# Antibody Fv substitutions at the interface with a bacteriophage protein

Target, a bacteriophage protein from Pseudomonadota: MANRLYPKYKEALLGAGVNLATGTIKAQLVDTDAYTYADADQFLSAIPAGARIGAAVTLANKTVAGGTFDADDIAFTSVPAGSGSASAAEAIVIYRDTGTPGTSELIAIIDTATGLPITPNGGNVSVTWAAGGIFSL

Starting Fv: VH: EVQLVQSGAEVKKPGESLKISCKGSGYTFTDFYIGWVRQMPGKGLEWMGIIFPADSHVRYSPSFQGQVTISADKSITTAYLQWSSLKASDTAMYYCARHLGRYVTAFGYWGQGTLVTVSS VL: DIVMTQTPLSSPVTLGQPASISCRSSQSLDLLKGQERLSWLQQRPGQPPRLLIYKVSNRASGVPDRFSGSGAGTDFTLKISRVEAEDVGVYYCMQGTMLPYTFGGGTKVEIK

This is the structural model for those sequences.
């Protein structure tokens, strides 16, 4: 199990500085051979551009209930083959998008969604979140 | 054949600057991380950081953040480790190393090492 | 940071006999599915490190089959089935699952 909240995001929540129900929340396919997780990672800029596979997808119909964050299942479209070291995408990173990677806050790293790992081939990729939601506090 | 060839041994005084190099050959330089590893005399191995040469993305060990600069020049397939002001405690062997493969993050290829001696 | 603890510190071995080196991590290396990035390095006297084993149990190219790796979670083992004179040196485990990358303290293998 590797659905993991970033520690810096947990700090922001405890300081009452963020709201998951509002703002733009995106999912990004990530090649975990090109991006190595660190507890200190806070912003999207910690993930090199070459480890980000294809375009990020905005989460729709977000809910926060009983300490659980959930949203509609997603599809990544036209996911490039061989982008970065992307023969397999092993994780999805959830982040709050500000339009700038250096200020876009990392929220969670997810590898329990149906459809992971993915071998991109230029086609579309559908991802189904776990039945219990994307993550819980 | 993948090769990492490092610059020669250095003898320096405290306060001097230094930039040592690691030239990669036999592979597509921009496709792989290069890391730097310190070995103090008679001691084990310490990871200093890694760089992805295509975009110069660097991840530092907290122990070395702000102490050294890691960089790369992809036009000459060379990675660098640099100090602005050396200390006697910087005396060590310094290795560059490349990940084994695009999808394998173990350090599979190693330079011969650069001995840096800093004495007052 | 993930602390890697190796035992023993020194392993004197009779030629042709087996050696076993243990490496324990302070956290599970199974952070992401199938991503136990535990490797073993050999450093012969006066030489740079050389990769022996990656992803727990895979031998690197050119490594003799007398070297094998095993383990999961927090406990990992390197075995040398029949120690040869050329196996003298210091052996390190390394984890690459999480930054910062960390090494074990080393195990010196020597012929007695």
């Amino acid at each position: 199990m590797a659905n993991r909240l970033y520690p810096k995001y947990k700090e922001a929540l405890l300081g009452a500085g963020v709201n998951l129900a509002t703002g733009t929340i995106k999912a990004q396919l990530v090649d975990t051979d090109a991006y190595t997780y660190a507890d200190a990672d806070q912003f999207l800029s910690a993930i090199p551009a070459g480890a980000r596979i294809g375009a990020a997808v905005t989460l729709a119909n977000k809910t926060v209930a009983g300490g659980t964050f959930d949203a509609d299942d997603i599809a990544f479209t036209s996911v490039p083959a061989g982008s970065g070291s992307a023969s397999a995408a092993e994780a999805i990173v959830i982040y709050r998008d500000t339009g700038t990677p250096g200020t876009s806050e990392l929220i969670a790293i997810i590898d329990t969604a149906t459809g992971l790992p993915i071998t991109p081939n230029g086609g579309n990729v559908s991802v189904t979140w776990a039945a219990g939601g994307i993550f819980s506090l | 054949e993948v090769q990492l060839v490092q610059s020669g041994a250095e003898v320096k005084k405290p306060g001097e600057s230094l930039k040592i190099s690691c030239k990669g050959s036999g592979y597509t330089f921009t496709d792989f991380y290069i890391g730097w590893v310190r070995q103090m005399p008679g001691k084990g191995l310490e990871w200093m950081g890694i760089i992805f040469p295509a975009d110069s993305h660097v991840r530092y060990s907290p122990s070395f953040q702000g102490q050294v600069t890691i960089s790369a020049d992809k036009s000459i397939t060379t990675a660098y480790l640099q100090w602005s002001s050396l200390k006697a405690s910087d005396t060590a062997m310094y290795y560059c190393a490349r990940h084994l493969g695009r999808y394998v993050t173990a350090f599979g290829y190693w330079g011969q090492g650069t001995l840096v001696t800093v004495s007052s | 940071d993930i602390v890697m603890t190796q035992t023993p510190l020194s392993s004197p071995v009779t030629l042709g006999q087996p050696a076993s080196i243990s490496c324990r991590s302070s956290q599970s290396l199974d952070l992401l599915k199938g991503q136990e990035r535990l490797s073993w390095l050999q450093q012969r006297p006066g030489q740079p490190p050389r990769l022996l084993i990656y992803k727990v149990s895979n031998r690197a190219s050119g490594v003799p089959d007398r070297f094998s790796g095993s383990g999961a979670g927090t406990d990992f083992t390197l075995k040398i089935s029949r120690v040869e004179a050329e196996d003298v040196g210091v052996y390190y485990c390394m984890q690459g699952t999480m930054l910062p990358y960390t090494f074990g303290g080393g195990t010196k293998v020597e012929i007695k």

The site consisted mostly of target loops, centred on Thr32 to Asp41 and flanked by Ser45 to Gly50, Ser83 to Ser87, the N-terminus and the surface around Asp111. Residues are numbered sequentially along each chain, not by an antibody scheme. All structures and binding changes were computed, not measured in the laboratory. Each trial made one substitution in the incumbent, the best design up to that point.

## CDR-L1 at target Asp111 and Tyr37

Predicted affinity following light-chain p.Lys33Trp turned out lower, and the starting design remained the incumbent. The lysine had rested against target Asp111 and formed two hydrogen bonds with it, one through its own backbone and one to the aspartate's backbone. The variant could not be placed reliably on the target, so a poor fit of the rigid indole in this polar spot is only an inference.

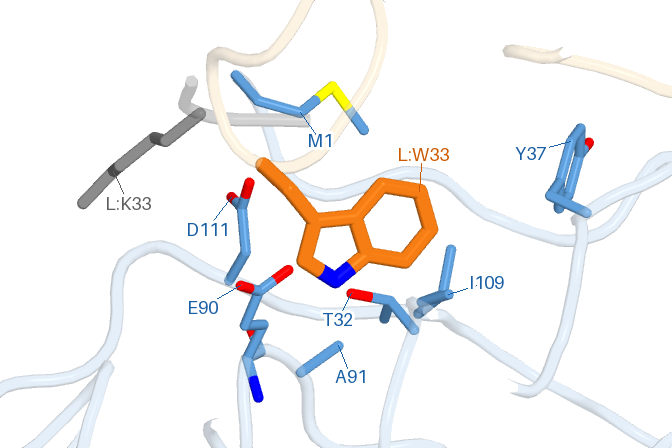
Light-chain p.Lys33Trp near target Glu90, Ile109 and Asp111, with the old side chain in gray, the new one in orange and target residues in blue. Dashes in these pictures mark polar contacts in a single prediction; the text counts only contacts that most of the models share.

The light-chain p.Leu31Phe variant was predicted to be a stronger binder than the incumbent and replaced it. Both side chains packed against target Arg4 and Tyr37, and light-chain Leu99 gained a contact with target Ala38. A flat aromatic ring may cover arginine and tyrosine surfaces better than a branched aliphatic group does.

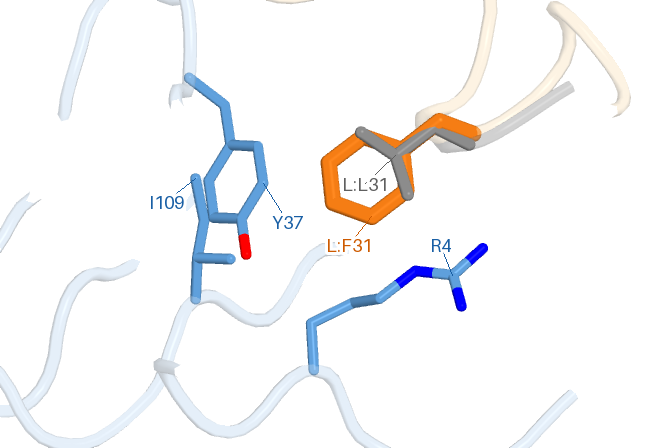
Light-chain p.Leu31Phe with target Arg4, Tyr37 and Ile109.

## CDR-H2 at target Ala46 and CDR-L1 at target Thr32

Carrying heavy-chain p.His57Leu, the Fv was expected to bind the target less readily, and histidine was retained. It had hydrogen-bonded to the backbone of target Ala46 and lain against Ala46 and Pro48. Leucine, whose side chain cannot form hydrogen bonds, kept only the Pro48 contact, suggesting that nonpolar bulk alone was a poor replacement.

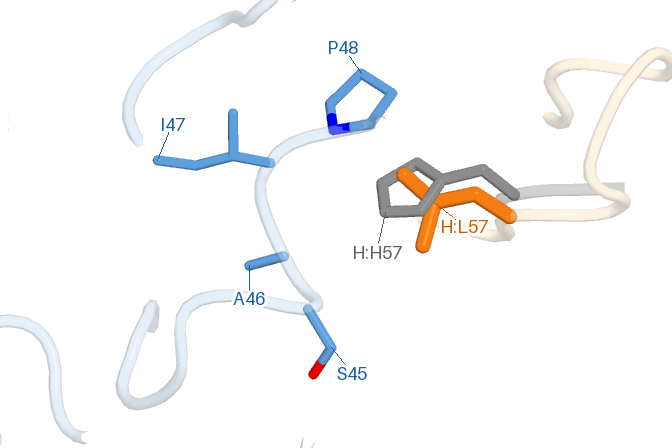
Heavy-chain p.His57Leu beside target Ser45 to Pro48.

Modelled affinity after light-chain p.Gln35Met was lower, so the substitution was dropped. Glutamine had formed a hydrogen bond with target Thr32, whereas methionine merely leaned on it. Since the two are similar in size, the loss probably reflected removal of the amide that partnered the threonine hydroxyl.

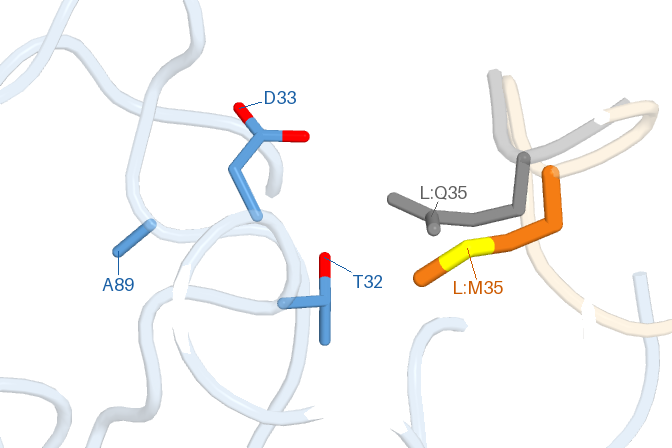
Light-chain p.Gln35Met with target Thr32, Asp33 and Ala89.

## CDR-H1, CDR-H2 and CDR-L3 along the central target loop

The heavy-chain p.Tyr33Asp variant was a weaker predicted binder than the incumbent and was set aside. This CDR-H1 tyrosine had hydrogen-bonded to the backbone of target Ala34, while aspartate made no persistent contact with the target. It was probably too short, and its carboxylate cannot donate a hydrogen bond as the phenol can.

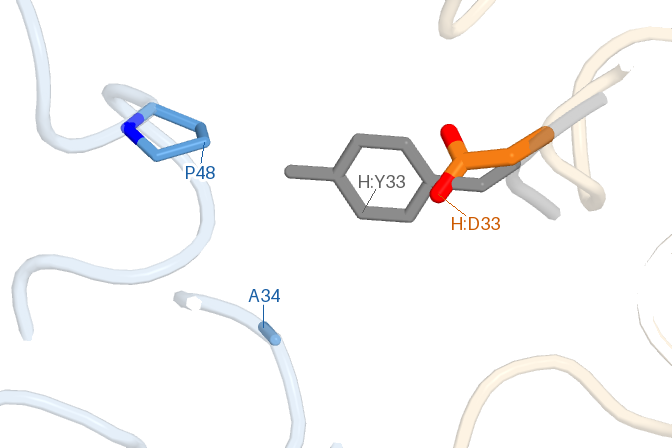
Heavy-chain p.Tyr33Asp with target Ala34 and Pro48.

With heavy-chain p.Arg59Met, the Fv was predicted to bind far less readily, and arginine stayed. From CDR-H2, it had formed a salt bridge with target Asp41 and hydrogen bonds to the backbones of target Thr36 and Ala46, linking two segments of the site. No dependable binding mode emerged for the variant. Methionine offers length without charge or side-chain donors, which plausibly accounts for the large loss.

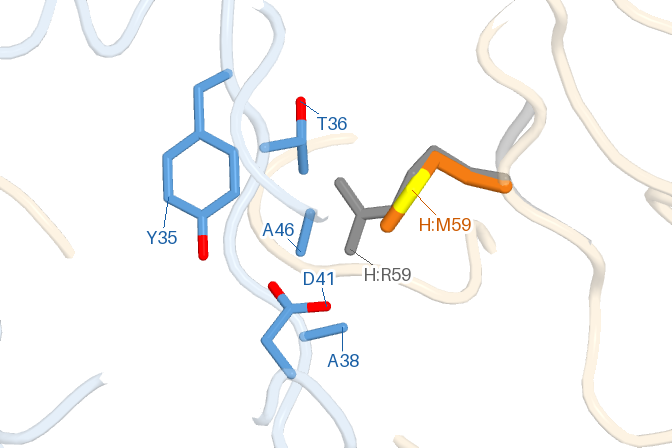
Heavy-chain p.Arg59Met, laid onto the earlier design's pose, with target Thr36, Asp41 and Ala46.

Computed affinity following light-chain p.Leu99Ala turned out much lower, leaving the incumbent in place. This CDR-L3 leucine had packed against target Thr36 and Ala38 while its backbone hydrogen-bonded to that of target Tyr37. The variant's position on the target was uncertain. Alanine can in principle make the same backbone bond, so the missing side-chain packing is the likelier cause.

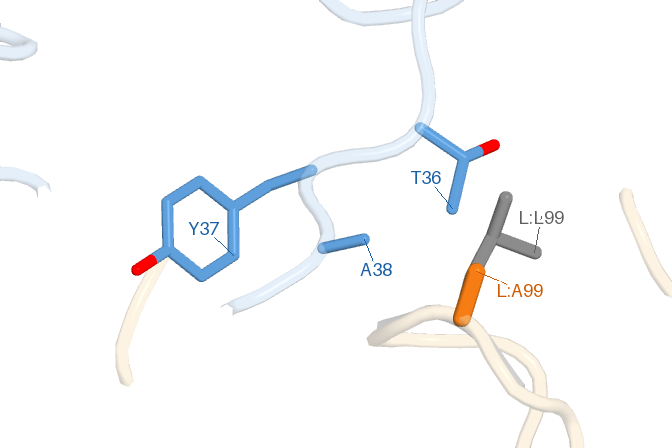
Light-chain p.Leu99Ala with target Thr36, Tyr37 and Ala38.

## CDR-L1 at target Arg4 and CDR-H3 at target Asp33

The light-chain p.Phe31Ser variant was modelled as a weaker binder, and phenylalanine was kept. Serine lost the packing against target Arg4 and Tyr37 and found no stable partner. Nearby, light-chain Lys33 left target Asp111 for salt bridges with target Asp33 and Glu90. The predicted order at light-chain position 31, phenylalanine ahead of both leucine and serine, suggested that a broad nonpolar face helps seat this loop.

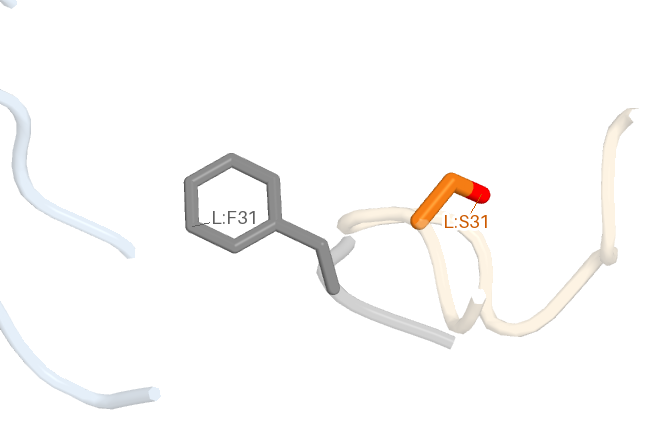
Light-chain p.Phe31Ser, with the old binder laid onto the new pose and no target residue near enough to be drawn.

Bearing heavy-chain p.Tyr103Asp, the Fv was expected to bind more readily, and it became the incumbent. Tyrosine had lain against target Asp33, Gly84 and Ser85. The new aspartate touched only target Asp33, bringing two negative charges close together. Such an arrangement is normally unfavourable, and the contacts did not explain the gain.

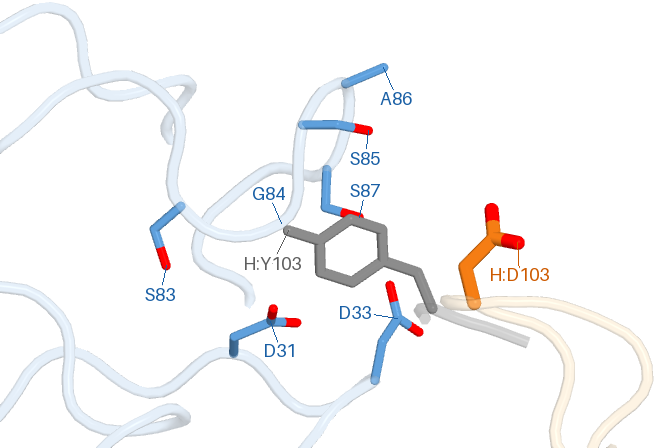
Heavy-chain p.Tyr103Asp with target Asp31, Asp33 and Ser83 to Ser87.

## Around the central loop's Asp41 and Asp33

Predicted affinity following heavy-chain p.Arg59Lys was far lower, and the substitution was discarded. The variant gave no trustworthy complex to compare with arginine's bonds to target Thr36, Asp41 and Ala46. Because lysine preserves the charge, this trial and the methionine trial together pointed to the guanidinium group, which can donate hydrogen bonds in several directions at once.

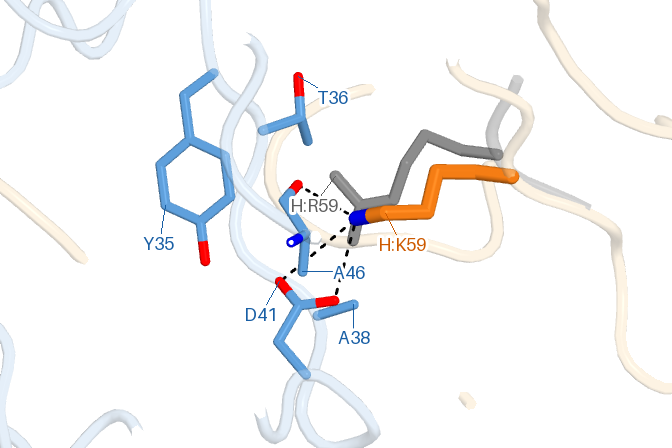
Heavy-chain p.Arg59Lys with target Thr36, Asp41 and Ala46.

The light-chain p.Arg37Trp variant was computed to be a much weaker binder than the incumbent, which stood. This CDR-L1 arginine had hydrogen-bonded to the backbone of target Thr32 and formed a salt bridge with target Asp33. The variant could not be positioned with confidence, but a neutral indole cannot supply that ion pair and may also have been too bulky.

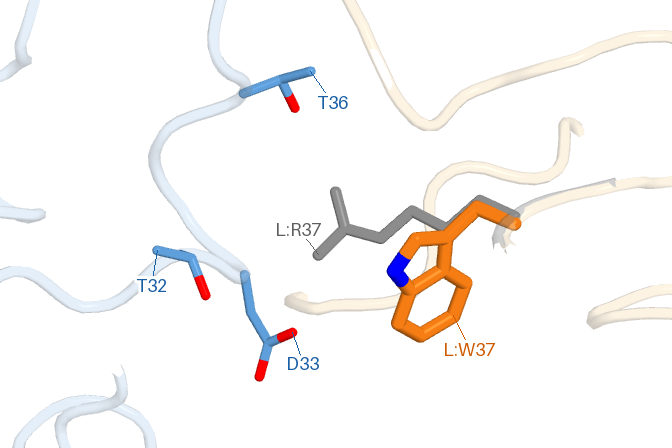
Light-chain p.Arg37Trp, laid onto the earlier design's pose, with target Thr32, Asp33 and Thr36.

With light-chain p.Leu99Arg, the Fv was predicted to bind less readily, so leucine remained. Arginine preserved the packing against target Thr36 and the backbone bond to Tyr37. It added a contact with target Ala38, a hydrogen bond to the Thr36 backbone and a salt bridge with Asp41. Elsewhere, heavy-chain Arg59 and Arg102 and light-chain Leu32 gained contacts with target Ala46, Gly84 and Ile109, respectively. However, heavy-chain His57 lost its hold on target Ala46, and heavy-chain Arg59 lost its bond to target Thr36. The new arginine may have competed for partners that the heavy chain already served.

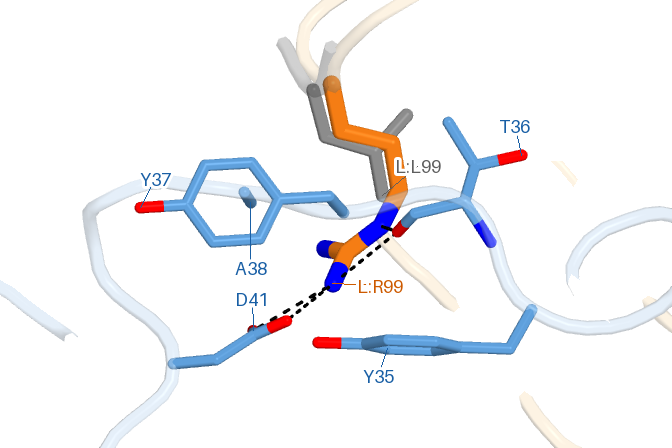
Light-chain p.Leu99Arg with target Tyr35 to Ala38 and Asp41.

Modelled affinity following light-chain p.Leu99Trp turned out far lower, and the incumbent was unchanged. Without a reliable structure for the variant, the fate of leucine's contacts with target Thr36 and Tyr37 was unknown. Taken with alanine and arginine, the result suggested a space suited to a medium-sized nonpolar side chain.

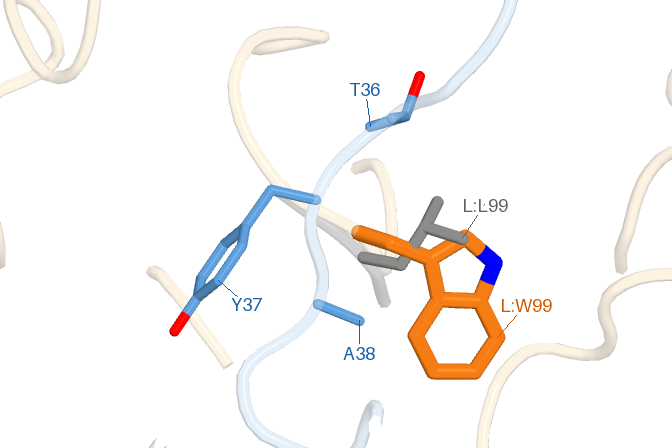
Light-chain p.Leu99Trp with target Thr36, Tyr37 and Ala38.

## CDR-H2 near target Pro48

The heavy-chain p.Asp55Glu variant was a stronger predicted binder than the incumbent and succeeded it. Aspartate had only grazed target Pro48 and Ala49. Glutamate packed against both and hydrogen-bonded to the backbones of target Ala49 and Gly50. Its extra methylene probably brought the carboxylate within reach of the backbone amides of this helical segment.

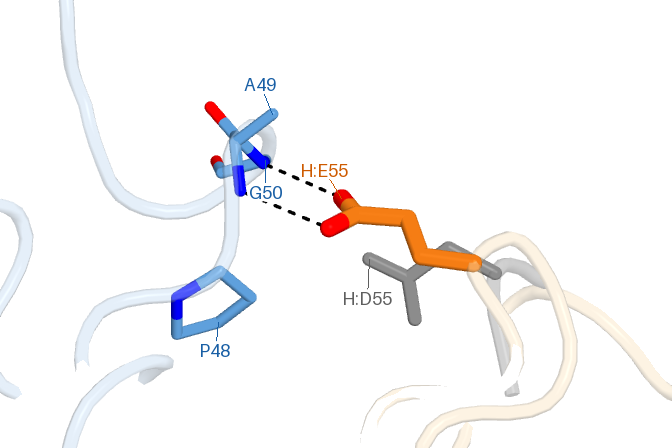
Heavy-chain p.Asp55Glu with target Pro48, Ala49 and Gly50.

## The whole interface

The best design combined light-chain p.Leu31Phe with heavy-chain p.Asp55Glu/p.Tyr103Asp. Its predicted binding was far better than that of the starting Fv, although confidence in the modelled interface was moderate.

Final Fv: VH: EVQLVQSGAEVKKPGESLKISCKGSGYTFTDFYIGWVRQMPGKGLEWMGIIFPAESHVRYSPSFQGQVTISADKSITTAYLQWSSLKASDTAMYYCARHLGRDVTAFGYWGQGTLVTVSS VL: DIVMTQTPLSSPVTLGQPASISCRSSQSLDFLKGQERLSWLQQRPGQPPRLLIYKVSNRASGVPDRFSGSGAGTDFTLKISRVEAEDVGVYYCMQGTMLPYTFGGGTKVEIK

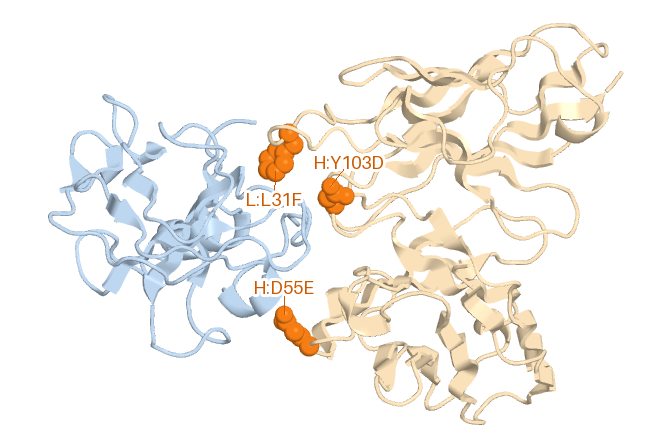
The final complex, with the target in pale blue, the Fv in pale orange and the side chains that differ from the start as orange spheres.

The predictions favoured a binder anchored on the central target loop by heavy-chain Arg59 at target Asp41, light-chain Arg37 at target Asp33, and the medium-sized, nonpolar light-chain Leu99 at target Thr36. Replacing these produced the largest predicted losses. Around them, the preferred side chains formed hydrogen bonds, mostly to the target backbone: heavy-chain Tyr33, Glu55 and His57, and light-chain Lys33 and Gln35. An aromatic ring was favoured at light-chain position 31, against target Arg4 and Tyr37. Aspartate outranked tyrosine at heavy-chain position 103 for no evident structural reason.

The predictions argued against exchanging hydrogen-bonding groups for hydrophobic ones, shortening side chains at heavy-chain position 33 or light-chain positions 31 and 99, and treating lysine as equivalent to heavy-chain Arg59. They also disfavoured tryptophan at light-chain positions 33, 37 and 99, and a second arginine directed at target Asp41.